Target, Sex-regulated protein janus-A: MSAFPDTTEEERAQAAAMREGGQAATAQETDAEAAKPDTAADAPSTSTVFDTIQEAGIDEDARQKYVLIKLTKDDETKFLVRGRKFAAYHKDAAQPTIELLQQNLTPGMYFRVMGGGRITHSSETKKIEIFGYSYGFPWQDEPMHETSKEVLAKAYPDYTITTSNEGY

Starting design, an 80-residue minibinder: QKKYPDAEVYEDENGTVYLEFAGYQMSASKDGYETSKKGDVDAKAYRSPLIALQRLFLDLIEKIYSAKEIVRILKNFVNQ

Structure prediction before any mutation:
């Protein structure tokens, strides 16, 4: 059984242009607008990225793609919520954080992108909605939007936060 | 010198794709995309090639490639 969603024949034909993908993936300064880097990549060596990384990182007043990332150090776990408006793909919401984590991993530390969906944030109504799924980062079973809600509730204590396992 | 010395790319029985390079292991499966550090390697010494591999791997995952295609593309990339 495939580890990811299977592709159609049309998608495979389109992927043929990427068979030489190394050139296309050379770190183009894809503007990814790492405008929301998790920062601290060069933080003082007395703390690890595990200790300093911000758990909640979403755009305000937007409907956006998001992913949930699990960061583990030994037996300790943190969950990171990462949303980004105008992201063409869910990887665009994840990529700045994944690059930061990769650069700062130590033995005994790993991270996993658990899945993706969408978030709607409104400062006018003080509401956050968490819903949907991602084809590129499918949830293993049911979406873990309740975990994402717990993360966001700490950053947005005055907000009404709802989850749904339905929708896009 | 090769840009990705000793890089390994493979698929296991469950369709999980692995990419191992410079003491790092990247993998993708139905359980998600994962990265871990397996060795005590100075990440700064390999920063550019690690970023390139991660970006390629994520791009292939998002474009909904099969595990076999991802392995083939990654192998071609690391053997340049």
């Amino acid at each position: 059984m495939s580890a990811f969603p299977d592709t159609t024949e049309e998608e495979r034909a389109q992927a043929a242009a990427m068979r030489e993908g190394g050139q296309a993936a050379t770190a183009q300064e894809t503007d990814a607008e790492a405008a929301k880097p998790d920062t601290a990549a060069d933080a003082p060596s007395t703390s690890t990225v595990f200790d300093t990384i911000q758990e909640a990182g979403i755009d305000e007043d937007a409907r956006q793609k998001y992913v949930l990332i699990k960061l583990t150090k030994d037996d300790e776990t943190k969950f990171l919520v990462r949303g980004r408006k105008f992201a063409a793909y869910h990887k665009d919401a994840a990529q700045p954080t994944i690059e930061l984590l990769q650069q700062n991993l130590t033995p005994g530390m790993y991270f996993r992108v658990m899945g993706g969906g969408r978030i709607t944030h409104s400062s006018e109504t003080k509401k956050i909605e968490i819903f949907g799924y991602s084809y590129g980062f499918p949830w293993q079973d049911e979406p873990m939007h309740e975990t994402s809600k717990e993360v966001l509730a700490k950053a947005y204590p005055d907000y009404t936060i709802t989850t749904s396992n339905e929708g896009y | 010198q090769k840009k990705y010395p000793d890089a390994e790319v493979y698929e296991d029985e469950n369709g999980t794709v692995y990419l191992e390079f410079a003491g790092y292991q990247m993998s993708a499966s139905k359980d998600g995309y994962e990265t871990s550090k397996k060795g005590d390697v100075d990440a700064k010494a390999y920063r550019s090639p690690l970023i390139a591999l991660q970006r390629l791997f994520l791009d292939l995952i998002e474009k909904i490639y099969s595990a076999k295609e991802i392995v083939r593309i990654l192998k071609n990339f690391v053997n340049q």

The site combines a target helical face, including K91, I98, E99, Q102 and Q103, with a strand around F111 and V113 and the loop carrying Y135 and F137. The binder lays its first helix along that face and pairs its fourth strand with the target strand. Structures and binding effects here are all computed, with nothing measured experimentally. Every edit is to the binder, and each candidate is built from and compared with the reference, the best design so far.

The first candidate combines S29I in a loop with F77E in the second helix. Neither original residue steadily touches the target. The modelled interface deteriorates sharply, with no reliable placement of the binder. Charging a hydrophobic position may destabilize the fold, but the contacts offer no explanation.

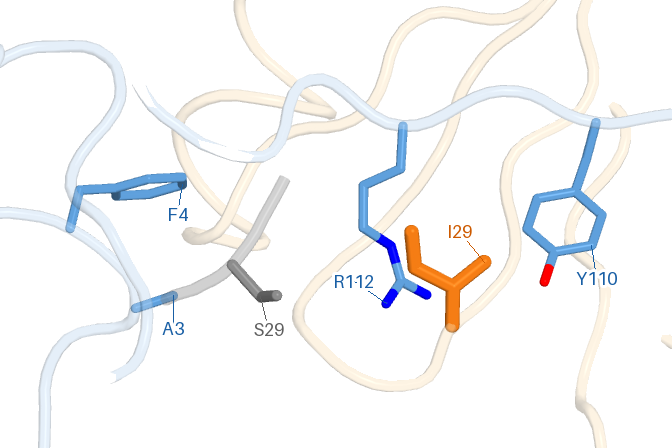
S29I, old side chain gray and new orange, with target A3, F4, Y110 and R112 in blue. In every panel, a dashed line is a polar contact in that particular model; the text follows the consensus of the predictions, so the two can differ.

Y33R replaces a strand tyrosine resting against target I98, F111 and V113, while I51R replaces a first-helix residue touching target Q103. This is a much poorer predicted binder, without a dependable docked arrangement. Two charged side chains probably fit badly where largely nonpolar ones sit.

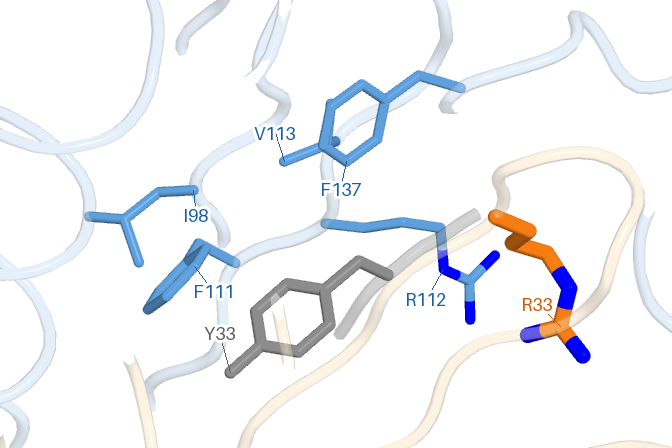
Y33R with target I98, F111, V113 and F137.

Next come E62P and I64P. Binder E62, late in the first helix, touches target Y89 and hydrogen-bonds to the target backbone at H90 and K91; loop residue I64 grazes target P5 and Y135. The pair is predicted to diminish binding greatly, and no clear complex emerges. Proline cannot make those side-chain bonds and may distort the helix end.

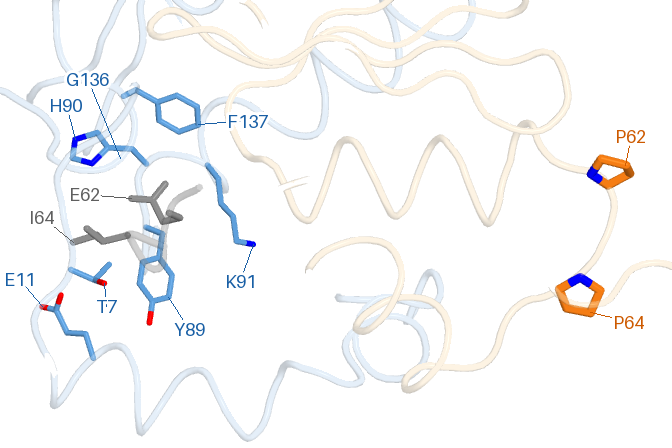
E62P and I64P with target Y89, H90, K91 and F137.

K37E reverses a strand charge beside target L105 and T106, and R72P alters a second-helix residue with no lasting target contact. The modelled interface deteriorates severely, leaving the binder's position uncertain. Helix disruption by proline is plausible, though the charge reversal could also contribute.

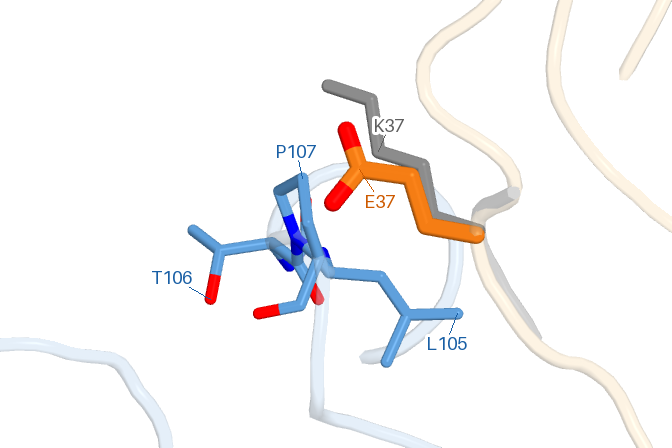
K37E with target L105, T106 and P107.

K30I changes a loop residue brushing target P138 and Q140. It comes with Q54D in the first helix, where glutamine meets target I98 and E99 and hydrogen-bonds to target Q102. Predicted binding diminishes steeply, with no settled binding mode. Aspartate may fall short of those partners while repelling target E99.

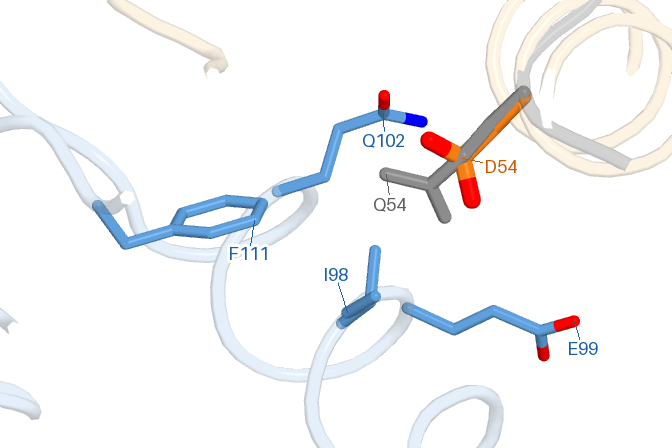
Q54D with target I98, E99 and Q102.

T16I, on the second strand without steady target contact, accompanies E62Q at the glutamate bonded to the target H90 and K91 backbone. The result is a far poorer predicted binder that cannot be placed reliably. Glutamine keeps roughly the same shape, so the negative charge may matter, although T16I is not separately tested.

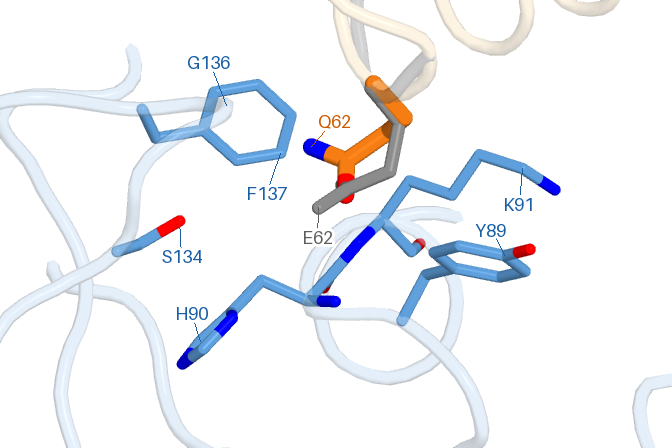
E62Q with target Y89, H90 and K91.

E62V changes that same backbone-binding glutamate, while R72D reverses a charge outside the interface. Together they are predicted to diminish binding heavily, and the docking is unresolved. Valine has no polar side-chain atoms, which likely leaves the target backbone without its partner.

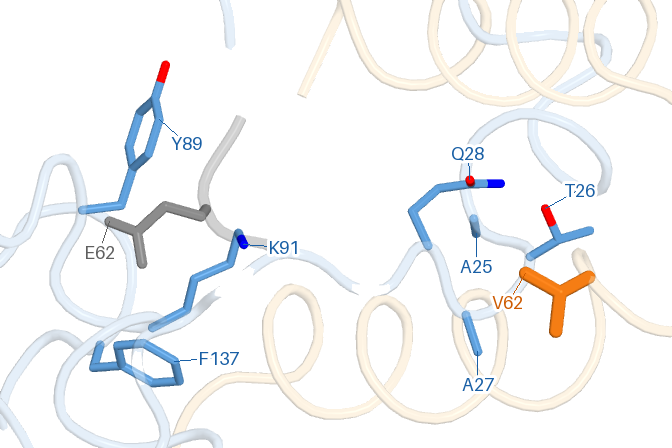
E62V with target Y89, K91 and F137.

K37Y and Q54F put aromatic rings in place of the lysine beside target L105 and T106 and the glutamine bonded to target Q102. The modelled interface deteriorates drastically, and no convincing arrangement remains. Phenylalanine cannot keep that hydrogen bond, and either ring might crowd its neighbours.

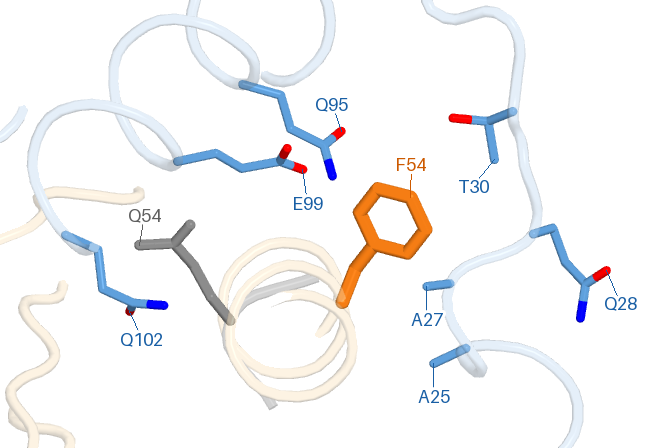
Q54F with target Q95, E99 and Q102.

E62A trims the glutamate at target Y89, H90 and K91, and I64L reshapes the residue skimming target P5 and Y135. This candidate is a much poorer predicted binder, with no trustworthy placement. Since the leucine edit is conservative, losing the glutamate's hydrogen bonds seems the likelier cause.

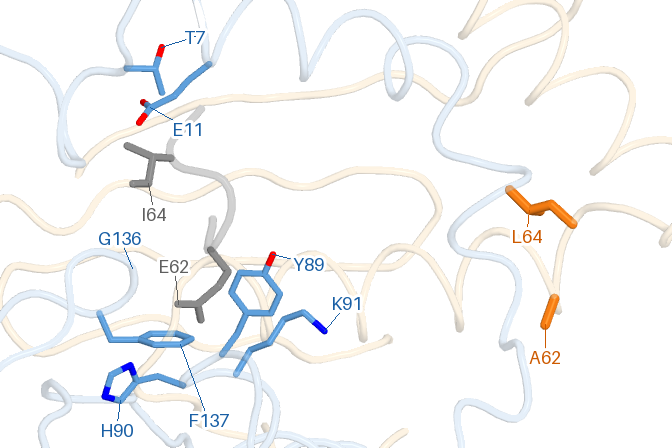
E62A and I64L with target Y89, H90, K91 and F137.

S29G removes a loop side chain with no regular target partner, and Y33F takes the hydroxyl off the ring against target I98, F111 and V113. The modelled interface improves, and both edits enter the reference. The binder shifts, with G29 grazing target A3 and F4. Binder F33 touches target F111, V113 and F137 and keeps the backbone bond to V113. Phenylalanine may suit this nonpolar patch better, or glycine may relax the loop.

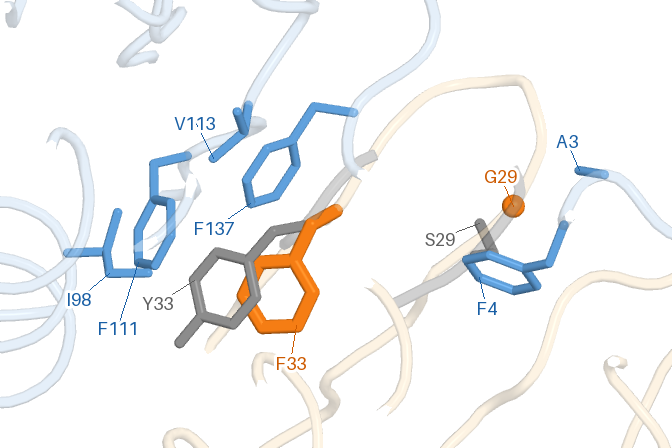
Y33F and S29G with target A3, F4, F111, V113 and F137.

E34A removes a strand side chain that lies against target Y110 and forms a salt bridge with target R112. E62K reverses the charge that now hydrogen-bonds to the target K91 backbone. Predicted binding diminishes sharply, with no well-defined complex. Both the lost salt bridge and repulsion from target K91 could contribute.

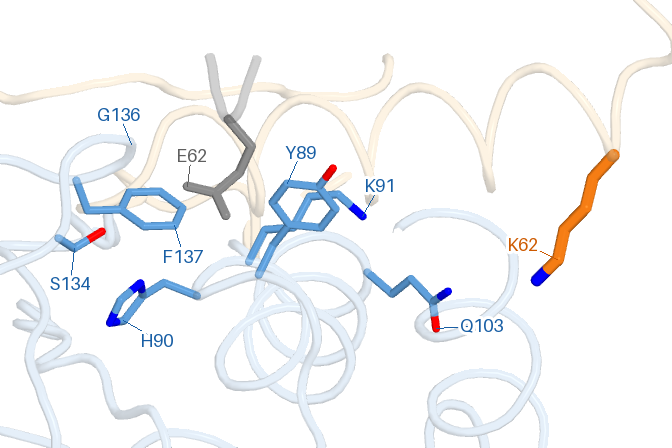
E62K with target Y89, H90 and K91.

In the first helix, R55Y replaces the salt-bridge partner of target E99, and I61V shortens a residue touching target F4 and F137. The modelled interface deteriorates greatly. In a shifted pose, binder Y55 meets target M18 and Q95 and hydrogen-bonds to target K91, while binder V61 only brushes target G136 and F137. Binder R47 also loses its bond to target Q103. The new contacts apparently cannot repay the lost charge pairing and packing.

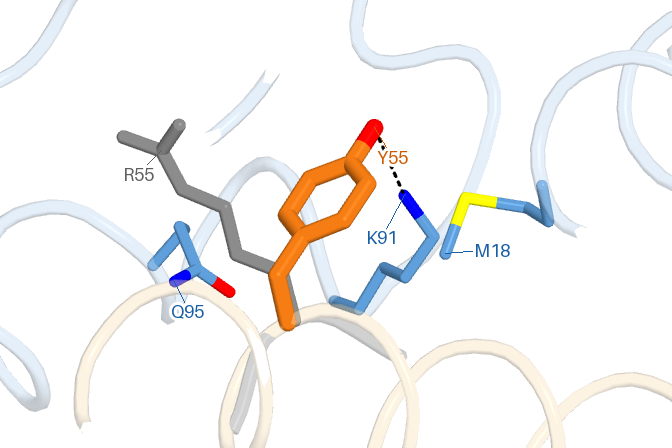
R55Y with target M18, K91 and Q95.

Also in that helix, R47P replaces the arginine hydrogen-bonded to target Q103, and K63E changes a lysine now just reaching target T7. A far poorer predicted binder results, its position undetermined. Proline may disturb the local backbone, though the added negative charge cannot be excluded.

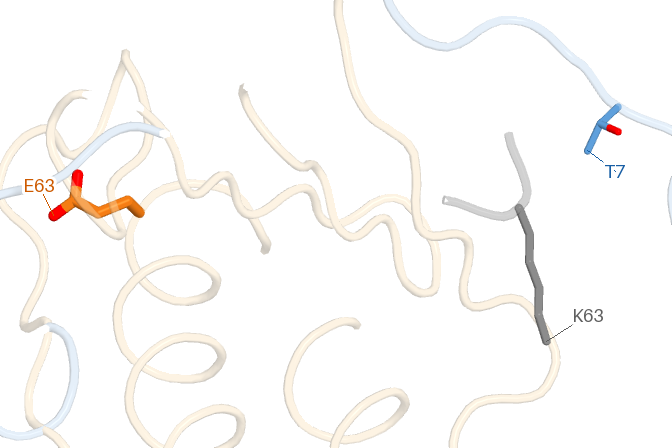
K63E with target T7.

T35V swaps a hydroxyl for a methyl on the strand against target L105 and F111, while N76E changes a second-helix residue lacking steady target contact. The pair is predicted to boost binding and is carried forward. Binder V35 keeps the same contacts, including the backbone bond to target F111, and binder E76 gains none. Binder Q54 loses its contact with target E99 and a bond to the target I98 backbone. These contacts do not explain the gain, but valine plausibly suits its hydrophobic neighbours.

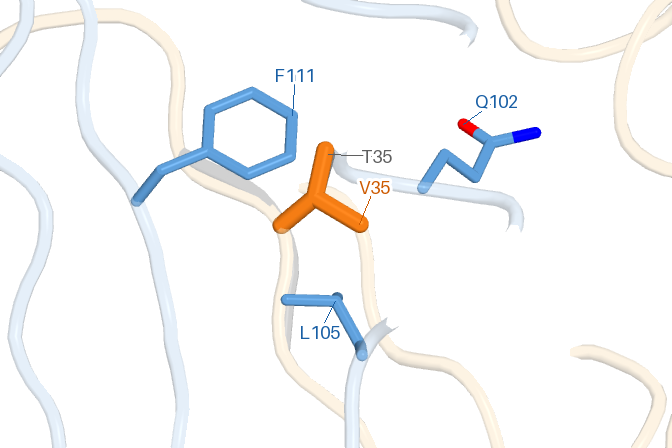
T35V with target Q102, L105 and F111.

F33T removes the ring now resting on target V113, and L58P replaces a first-helix leucine touching target I98 and F137. The modelled interface deteriorates severely, with no credible docking. Lost hydrophobic surface and a kinked helix are both likely costs.

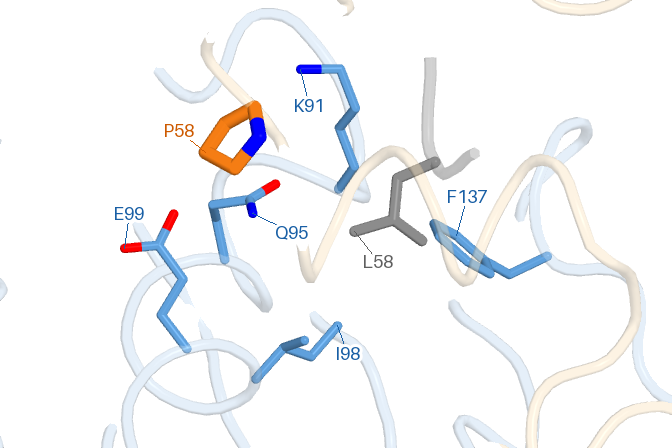
L58P with target K91, I98 and F137.

R47M replaces the arginine bonded to target Q103, and I64Q changes the loop residue now lying against target Y135. This is a better predicted binder and becomes the reference. As the pose shifts, binder M47 settles against target Q102 and Q103, and binder Q64 adds a hydrogen bond to the target Y135 backbone. Binder I51 gains target E99, while binder L58 leaves target I98. The new bond, the methionine packing or both may be responsible.

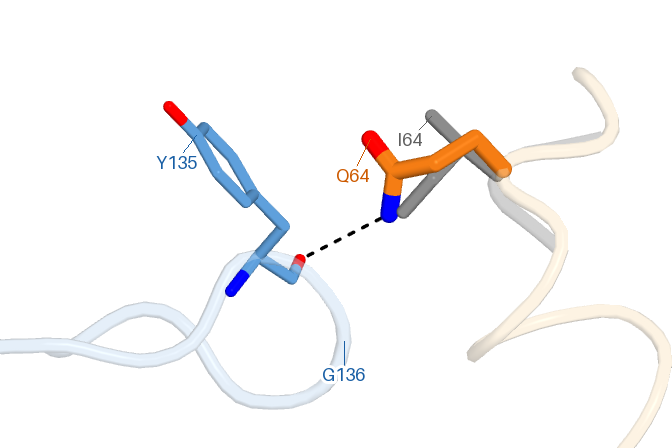
I64Q with target Y135 and G136.

Y24T shortens a third-strand residue that touches target L105 and hydrogen-bonds to the target Q102 backbone; V35L enlarges the valine against target L105 and F111. Predicted binding is essentially unchanged, so the reference stays. With the binder repositioned, T24 has no steady target contact, but L35 reaches target Q102. Binder F33, K37 and Q54 gain interactions with target F111, P107 and Q102 respectively, perhaps offsetting the lost tyrosine.

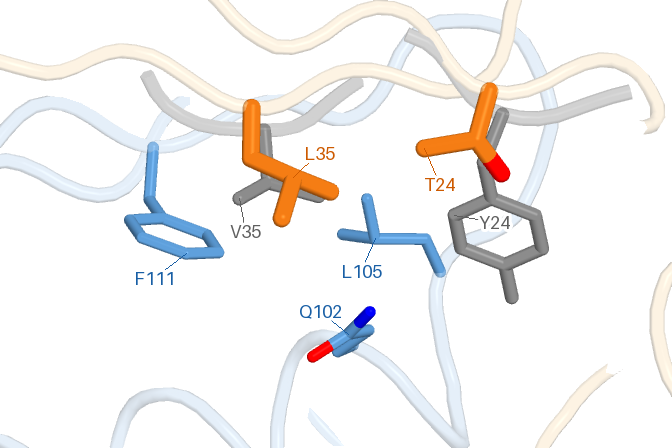
V35L and Y24T with target Q102, L105 and F111.

The best design carries S29G, Y33F, T35V, R47M, I64Q and N76E. It is a far better predicted binder than the start, with a confidently modelled interface.

Final sequence: QKKYPDAEVYEDENGTVYLEFAGYQMSAGKDGFEVSKKGDVDAKAYMSPLIALQRLFLDLIEKQYSAKEIVRILKEFVNQ

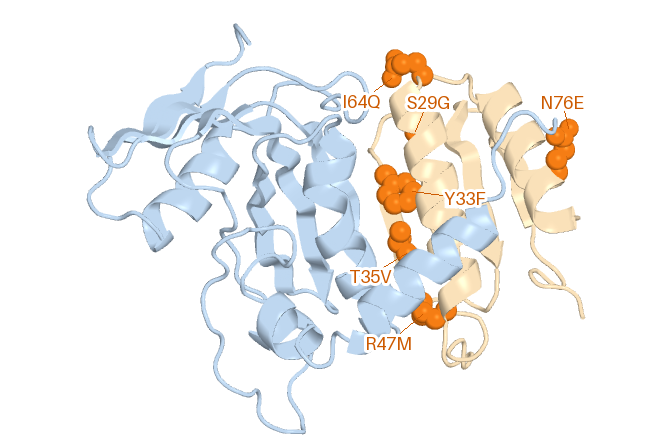
The final complex, target pale blue and binder pale orange, with side chains differing from the start as orange spheres.

The predictions favor a binder strand paired with target F111 and V113, carrying phenylalanine at 33, an aliphatic residue at 35 and glutamate at 34 facing target R112. Along the binder helix, they favor Q54 near target Q102, R55 opposite target E99, hydrophobic L58 against target F137, and especially E62 at the target K91 backbone, since every candidate replacing it fares far worse. Binder M47 against target Q102 and Q103 and binder Q64 at target Y135 complete the preferred surface.

They disfavor candidates with prolines in the binder helices, arginine or threonine at 33, aspartate or phenylalanine at 54, or broken salt bridges. Because the edits all come in pairs, each single-position preference remains an inference.